# Designing a minibinder against a Streptomyces carrier domain

The target is a carrier domain-containing protein from Streptomyces, possibly just one domain of the full protein. Its binding site is largely helical, with short loops alongside.

Target sequence: MSEATHQSAVETMTPTESVLAQMWRDLLGRPDIRSGDDFFEAGGTSLTAIKLLQRVEKRFGADVLSPDTLYEDPRLGSLARAIDGAGGRG

The starting binder has 93 residues and meets the site with its first and third helices.

Starting binder: DEEERRELEEAIEEEEREFEEFPAEVLEQNRKHYEEIQSLIKSFKEKLYALASEIRRKAKSGRLSKKERKEALKELRLFLIKFMSDLWKLAKQ

Modelled complex:
């Protein structure tokens, strides 16, 4: 019986978190992105934040993530959950 | 402390530079709304510099705690993100 690797980084991220983490790495130039990381504490600015929102809209659809949501809780996992919750609105 | 004030100043300066960069990108990519976008940029530029000036003045006077400086920067960033989001949505029409 084969079983998925139990490496902590892989097992702790949902598909949406993984996509977002890659966006964060591209925008922030950092390889070490984790679910609990705060976008602005990781080096985000207003410019990289709007670019993140643009990428999220292109990848996941309009109205899945807003400036207010990003401001209220800019952690990777929280943003991913917000995206997943909104994506069912279709 | 002086290092924290310097960090706040650098963060404000970075946000001001980014304000110049993003609207220029929008204008270059969207000629349909050129005059409307320019008008919004001019109006928000005035508001941005007024807000940044207020934060700088309070920080220079020593009246901002570390927590208050962090919150002021977050509010500045929220202002800019909302402006850039509105601008981007207008450009898509």
């Amino acid at each position: 019986m084969s079983e998925a690797t139990h490496q902590s980084a892989v097992e702790t991220m949902t598909p949406t978190e993984s996509v977002l983490a890659q966006m964060w790495r591209d925008l922030l130039g950092r390889p070490d992105i984790r679910s609990g990381d705060d976008f602005f504490e990781a080096g985000g600015t207003s410019l990289t934040a709007i670019k993140l929102l643009q990428r999220v809209e292109k990848r996941f659809g309009a109205d899945v993530l807003s400036p207010d949501t990003l401001y209220e809780d800019p952690r990777l996992g929280s943003l991913a959950r917000a995206i997943d919750g909104a994506g069912g609105r279709g | 402390d002086e290092e924290e004030r310097r960090e706040l100043e650098e963060a404000i300066e970075e946000e001001e530079r980014e304000f110049e960069e993003f609207p220029a990108e929008v204008l270059e990519q969207n000629r349909k709304h050129y005059e409307e976008i320019q008008s919004l940029i001019k109006s928000f530029k005035e508001k941005l510099y007024a807000l940044a000036s207020e934060i700088r003045r309070k920080a220079k006077s020593g009246r901002l705690s570390k927590k208050e400086r962090k919150e002021a920067l977050k509010e500045l960033r929220l202002f800019l993100i909302k402006f850039m989001s509105d601008l981007w949505k207008l450009a898509k029409q």

Every structure and binding outcome here comes from computation, not experiment. Each trial mutates the best binder so far, called the parent, and is compared with it.

## Helix 1 and the center of helix 3

Trial 1 combines E18N and E25M. Binder Glu18 hydrogen-bonds to target Thr45 and the Leu47 backbone, packing against both residues, while Glu25 has no steady partner. With this pair, binding is predicted to go down, so the parent stays. Asn18 keeps only the Leu47 packing, and Met25 finds no lasting contact. The lost hydrogen bonds may be responsible, though neither mutation is isolated.

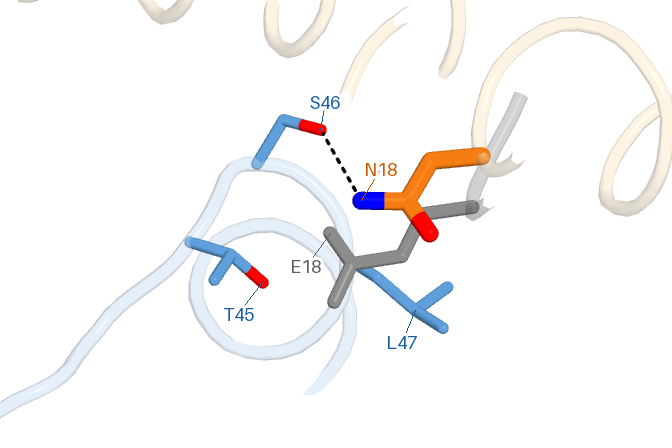
E18N near target Thr45, Ser46 and Leu47, with the old side chain gray, the new one orange and target residues blue. The close-ups each come from a single predicted structure, whose polar contacts are dashed; only those that persist from model to model count as bonds in the text.

Trial 2 makes I81L, where the binder's isoleucine packs against target Phe40, Ser46, Ala49 and Pro67. For predicted binding, the mutation is strongly beneficial, and it enters the parent. Leu81 keeps Ala49 and Pro67 but trades the others for Ile50, Leu53 and Leu70. Binder Glu18 and Arg77 also gain hydrogen bonds to target Ser46. Leucine branches farther from the backbone, which probably fits this hydrophobic patch better.

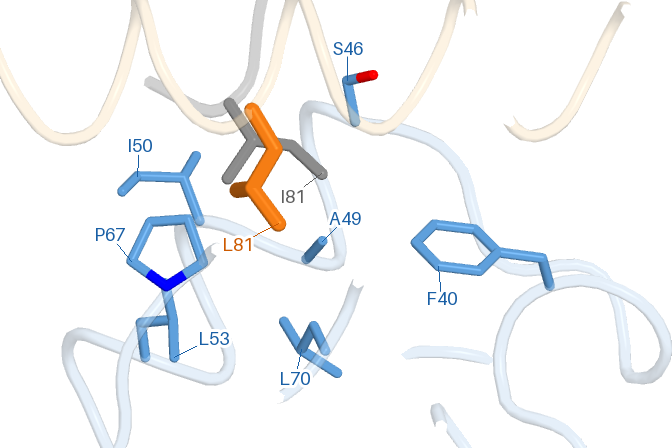
I81L among target Phe40, Ala49, Ile50, Leu53, Pro67 and Leu70.

Trial 3 makes E21L at a glutamate that only grazes target Leu47. Applied to the parent, it disfavors binding in the model and is dropped. Leucine also just grazes Leu47, so the contacts do not explain the decline.

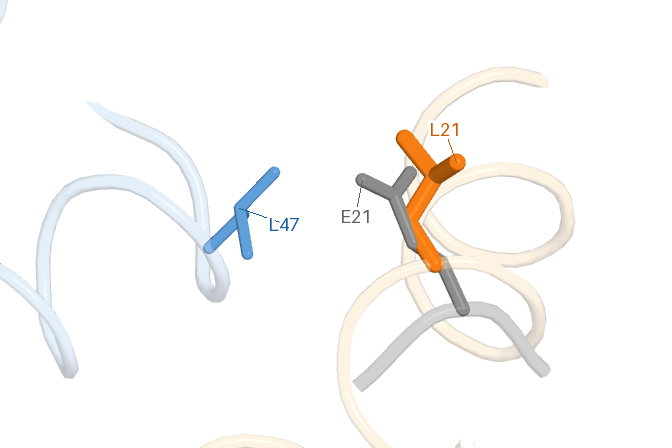
E21L beside target Leu47.

Trial 4 makes M84F, replacing a methionine that lies against target Ser46, Leu47 and Ile50. Binding is expected to go up, and the mutation is kept. Phe84 touches Ser46 and Ile50 but not Leu47. A rigid ring may fill this space better than a flexible chain, despite having fewer partners.

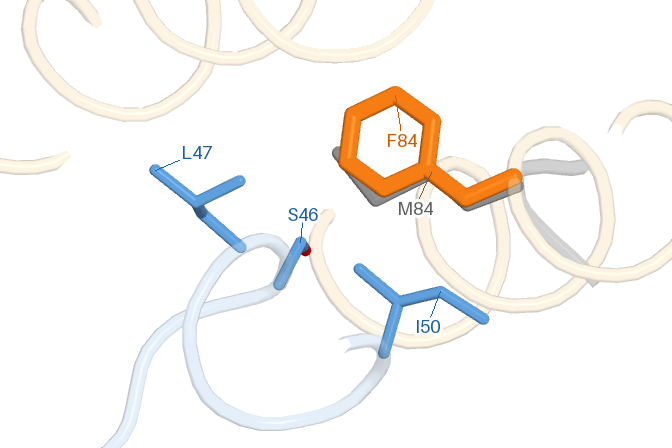
M84F with target Ser46, Leu47 and Ile50.

Trial 5 pairs E14T with S85Y. Binder Glu14 brushes target Thr45, and Ser85 brushes Ile50 and Pro67. The pair is computed to be beneficial, and both are carried forward. Thr14 remains peripheral, whereas Tyr85 packs against Ile50, Leu53 and Pro67, and binder Lys89 gains a salt bridge to target Glu57. The ring's coverage of hydrophobic surface is the likelier cause, although it is not tested alone.

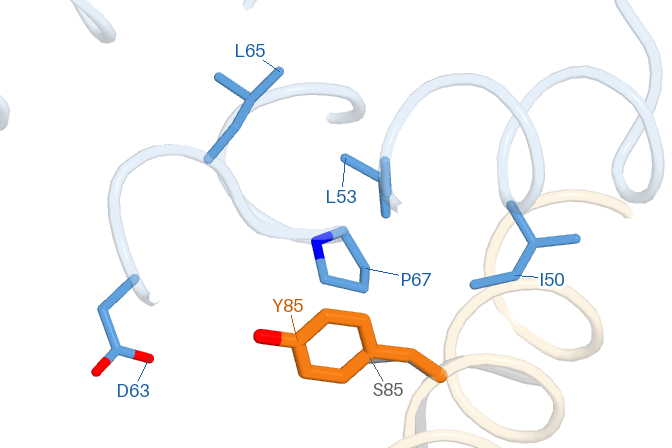
S85Y facing target Ile50, Leu53 and Pro67.

## The flanks of helix 3

Trial 6 combines R77H and K82M. Binder Arg77 rests on target Phe40 and hydrogen-bonds through its backbone to Ser46, while Lys82 touches Pro67 and forms a salt bridge with Asp68. Together the mutations disfavor predicted binding and are discarded. His77 preserves both interactions, but uncharged Met82 keeps only Pro67. The missing salt bridge is a plausible cause, though histidine may contribute.

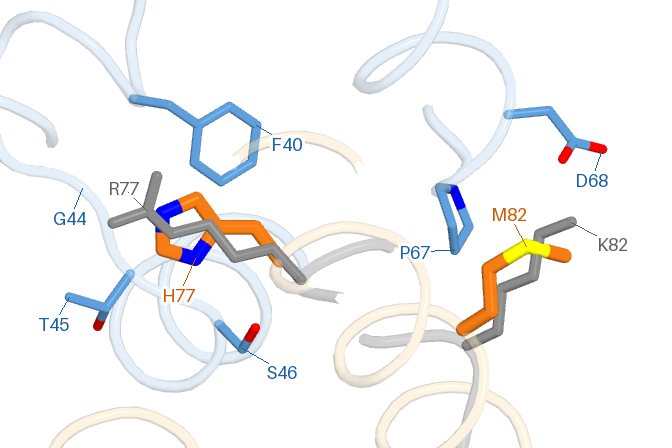
R77H and K82M near target Phe40, Ser46, Pro67 and Asp68.

Trial 7 makes L80M, where leucine packs against target Ser46. Modelled binding goes down, so leucine stays. Methionine hardly reaches Ser46, and binder Lys82 loses contact with target Pro67, suggesting that the flexible side chain seats the helix less snugly.

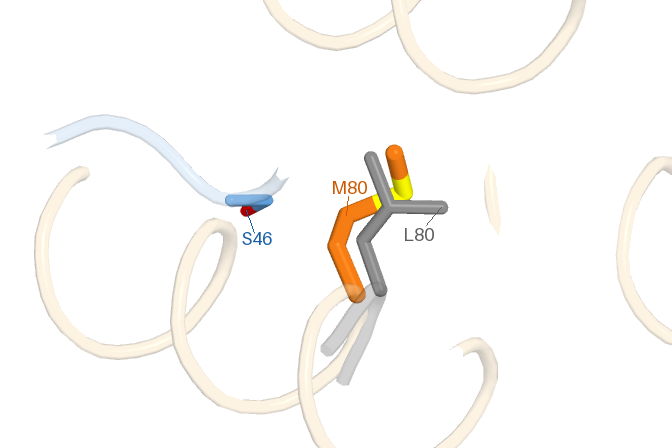
L80M beside target Ser46.

## Polar and hydrophobic contacts along both helices

Trial 8 makes E18K. The parent's Glu18 hydrogen-bonds to target Thr45 and the backbones of Ser46 and Leu47. The mutation is predicted to be detrimental and is set aside. Lys18 merely packs against Leu47. These target residues lie where a helix begins, and exposed backbone NH groups there probably want an acceptor, which lysine's side chain lacks.

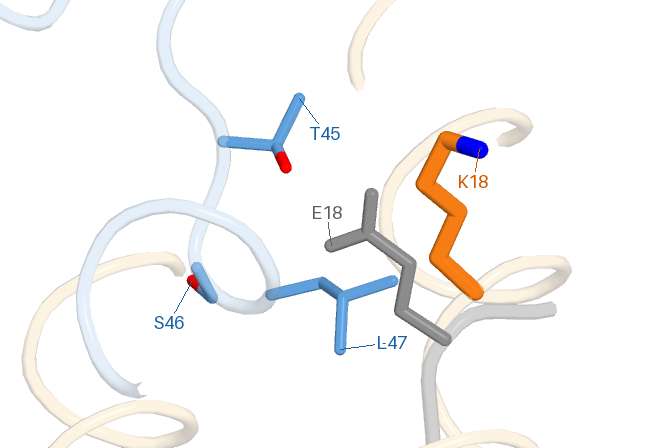
E18K at target Thr45, Ser46 and Leu47.

Trial 9 makes E25K at a glutamate that now forms a salt bridge with target Lys51. In the model, the mutation is roughly binding-neutral, and the parent is unchanged. Lys25 has no steady partner, so the bridge seems to add little, perhaps because water competes for it.

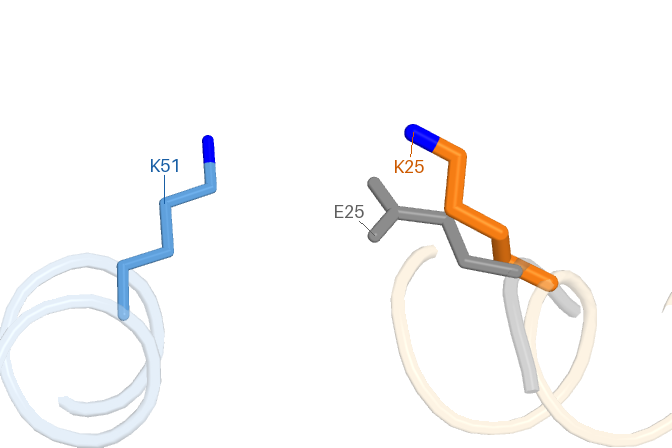
E25K near target Lys51.

Trial 10 pairs Y85V with K92A. Binder Tyr85 covers target Ile50, Leu53 and Pro67, and Lys92 forms a salt bridge with Glu57. Binding is expected to go down, and neither is kept. Val85 reaches only Pro67, and Ala92 has no stable contact. Either the reduced packing or the lost charge pair could matter.

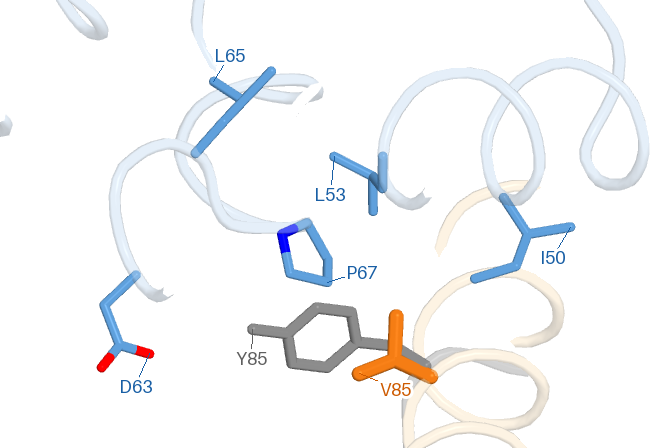
Y85V opposite target Ile50, Leu53 and Pro67.

Trial 11 combines F22L and E25W. Binder Phe22 lies against target Leu47 and Ile50, while Glu25 pairs with Lys51. For computed binding the combination is detrimental, so it is dropped. Leu22 only skims Leu47, and Trp25 finds no steady partner. Since position 25 tolerates lysine, the lost ring at 22 is the stronger suspect.

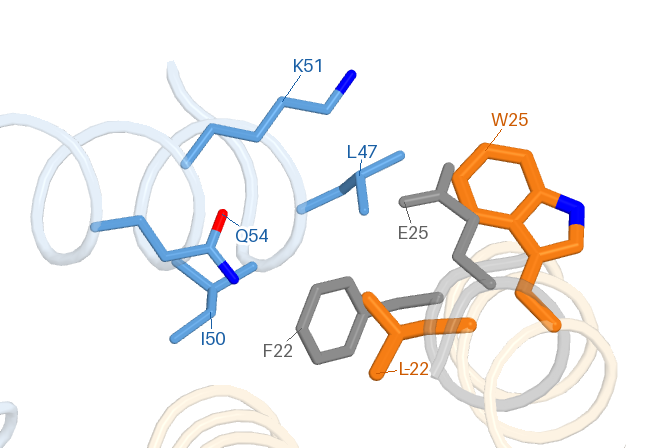
F22L and E25W near target Leu47, Ile50 and Lys51.

Trial 12 pairs K74R with Y85E. Binder Lys74 packs against target Tyr71, and Tyr85 against Ile50, Leu53 and Pro67. The pair strongly disfavors predicted binding and is rejected. Arg74 keeps Tyr71 and adds a hydrogen bond to its backbone. Glu85 retains only Pro67, and binder Lys89 loses its bridge to target Glu57. Placing a charge against hydrophobic surface probably accounts for much of the decline.

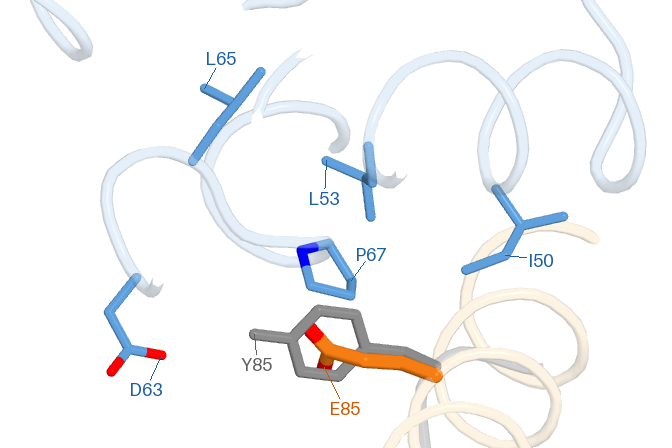
Y85E facing target Ile50, Leu53 and Pro67.

Trial 13 makes F22E, replacing the ring that contacts target Leu47 and Ile50. Binding is predicted to go down, so phenylalanine stays. Glu22 touches Leu47 but misses Ile50, and binder Glu25 loses its bridge to target Lys51. As with leucine here, the side chain seems unable to cover what the ring does.

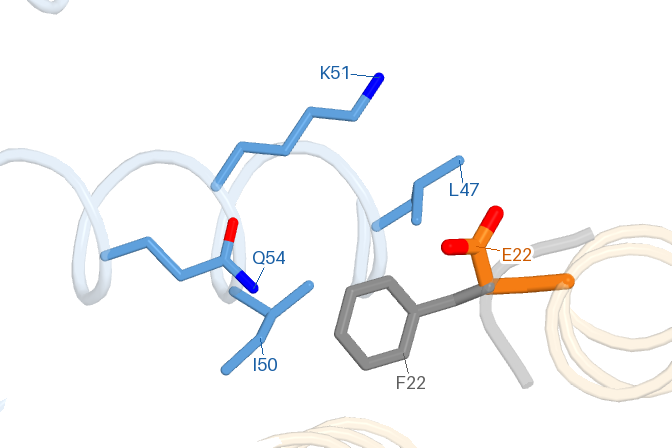
F22E near target Leu47, Ile50 and Lys51.

Trial 14 combines E18N and K74R. Binder Glu18 hydrogen-bonds along target Thr45 to Leu47, and Lys74 rests on Tyr71. The pair is about neutral for modelled binding and is not adopted. This time Asn18 hydrogen-bonds to Thr45 and Ser46, while Arg74 forms a salt bridge with target Asp38 and touches Pro74. Either asparagine substitutes adequately in this parent, or arginine offsets its cost.

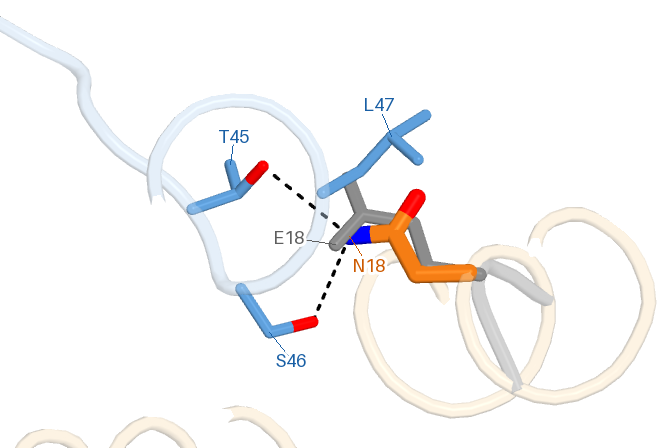
E18N with target Thr45, Ser46 and Leu47.

Trial 15 makes E25N at the binder's partner for target Lys51. Applied to the parent, it is computed to be about binding-neutral, and glutamate remains. Asn25 makes no lasting contact, further suggesting that this salt bridge is dispensable.

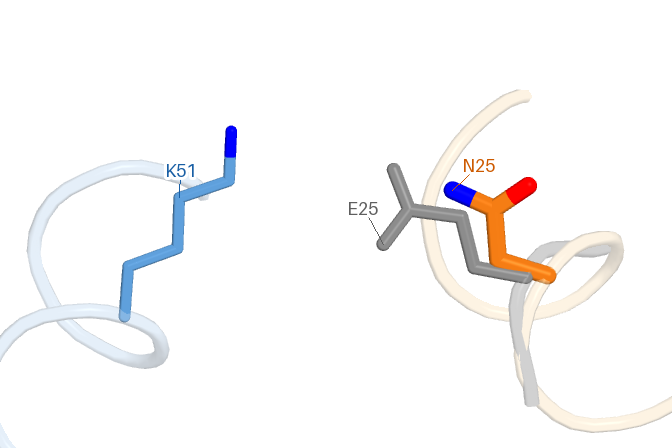
E25N near target Lys51.

Trial 16 makes E15Q, where glutamate hydrogen-bonds to both the side chain and backbone of target Ser46. Predicted binding goes down, and the mutation is discarded. Gln15 keeps only the side-chain bond, and binder Lys82 loses target Pro67. A charged carboxylate, with its pair of acceptor oxygens, probably suits this serine better than an amide.

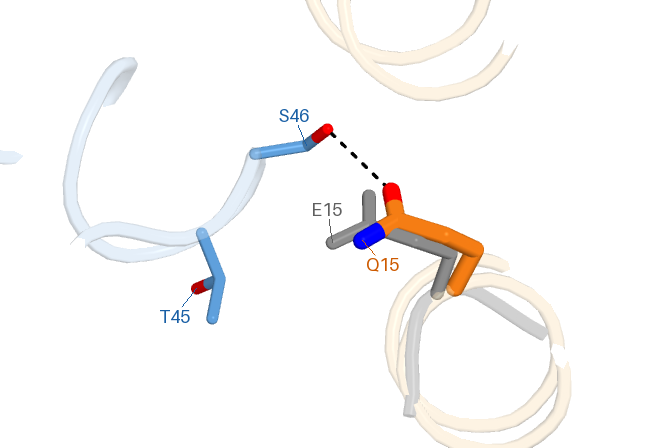
E15Q beside target Thr45 and Ser46.

## What this target wants

The best design comes from trial 5 and carries E14T, I81L, M84F and S85Y. It is predicted to bind far better than the starting binder, with a confidently modelled interface.

Final binder: DEEERRELEEAIETEEREFEEFPAEVLEQNRKHYEEIQSLIKSFKEKLYALASEIRRKAKSGRLSKKERKEALKELRLFLLKFFYDLWKLAKQ

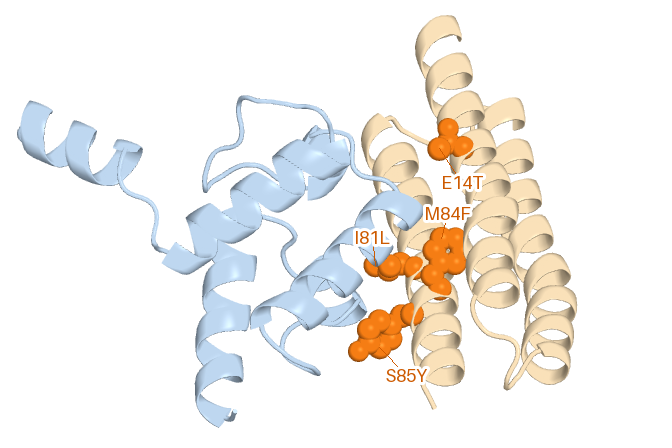
The final complex, with the target pale blue, the binder pale orange and side chains that differ from the start as orange spheres.

The predictions favor a hydrophobic center around target Ile50, Leu53 and Pro67, with leucine at binder position 81 and aromatic rings at 22, 84 and, less directly shown, 85. Binder Leu78 and Trp88 extend this packing but are untested. Around target Ser46, the models prefer leucine at 80 and hydrogen-bond acceptors at 15 and 18, with glutamate the safest choice for both.

Binder lysines at 82, 89 and 92 complement target Asp68 and Glu57 and appear worth keeping, although none is tested alone. Position 25 tolerates lysine or asparagine. The predictions argue against small or acidic side chains at 22 and 85, lysine at 18, glutamine at 15, methionine at 80 and leucine at the peripheral position 21.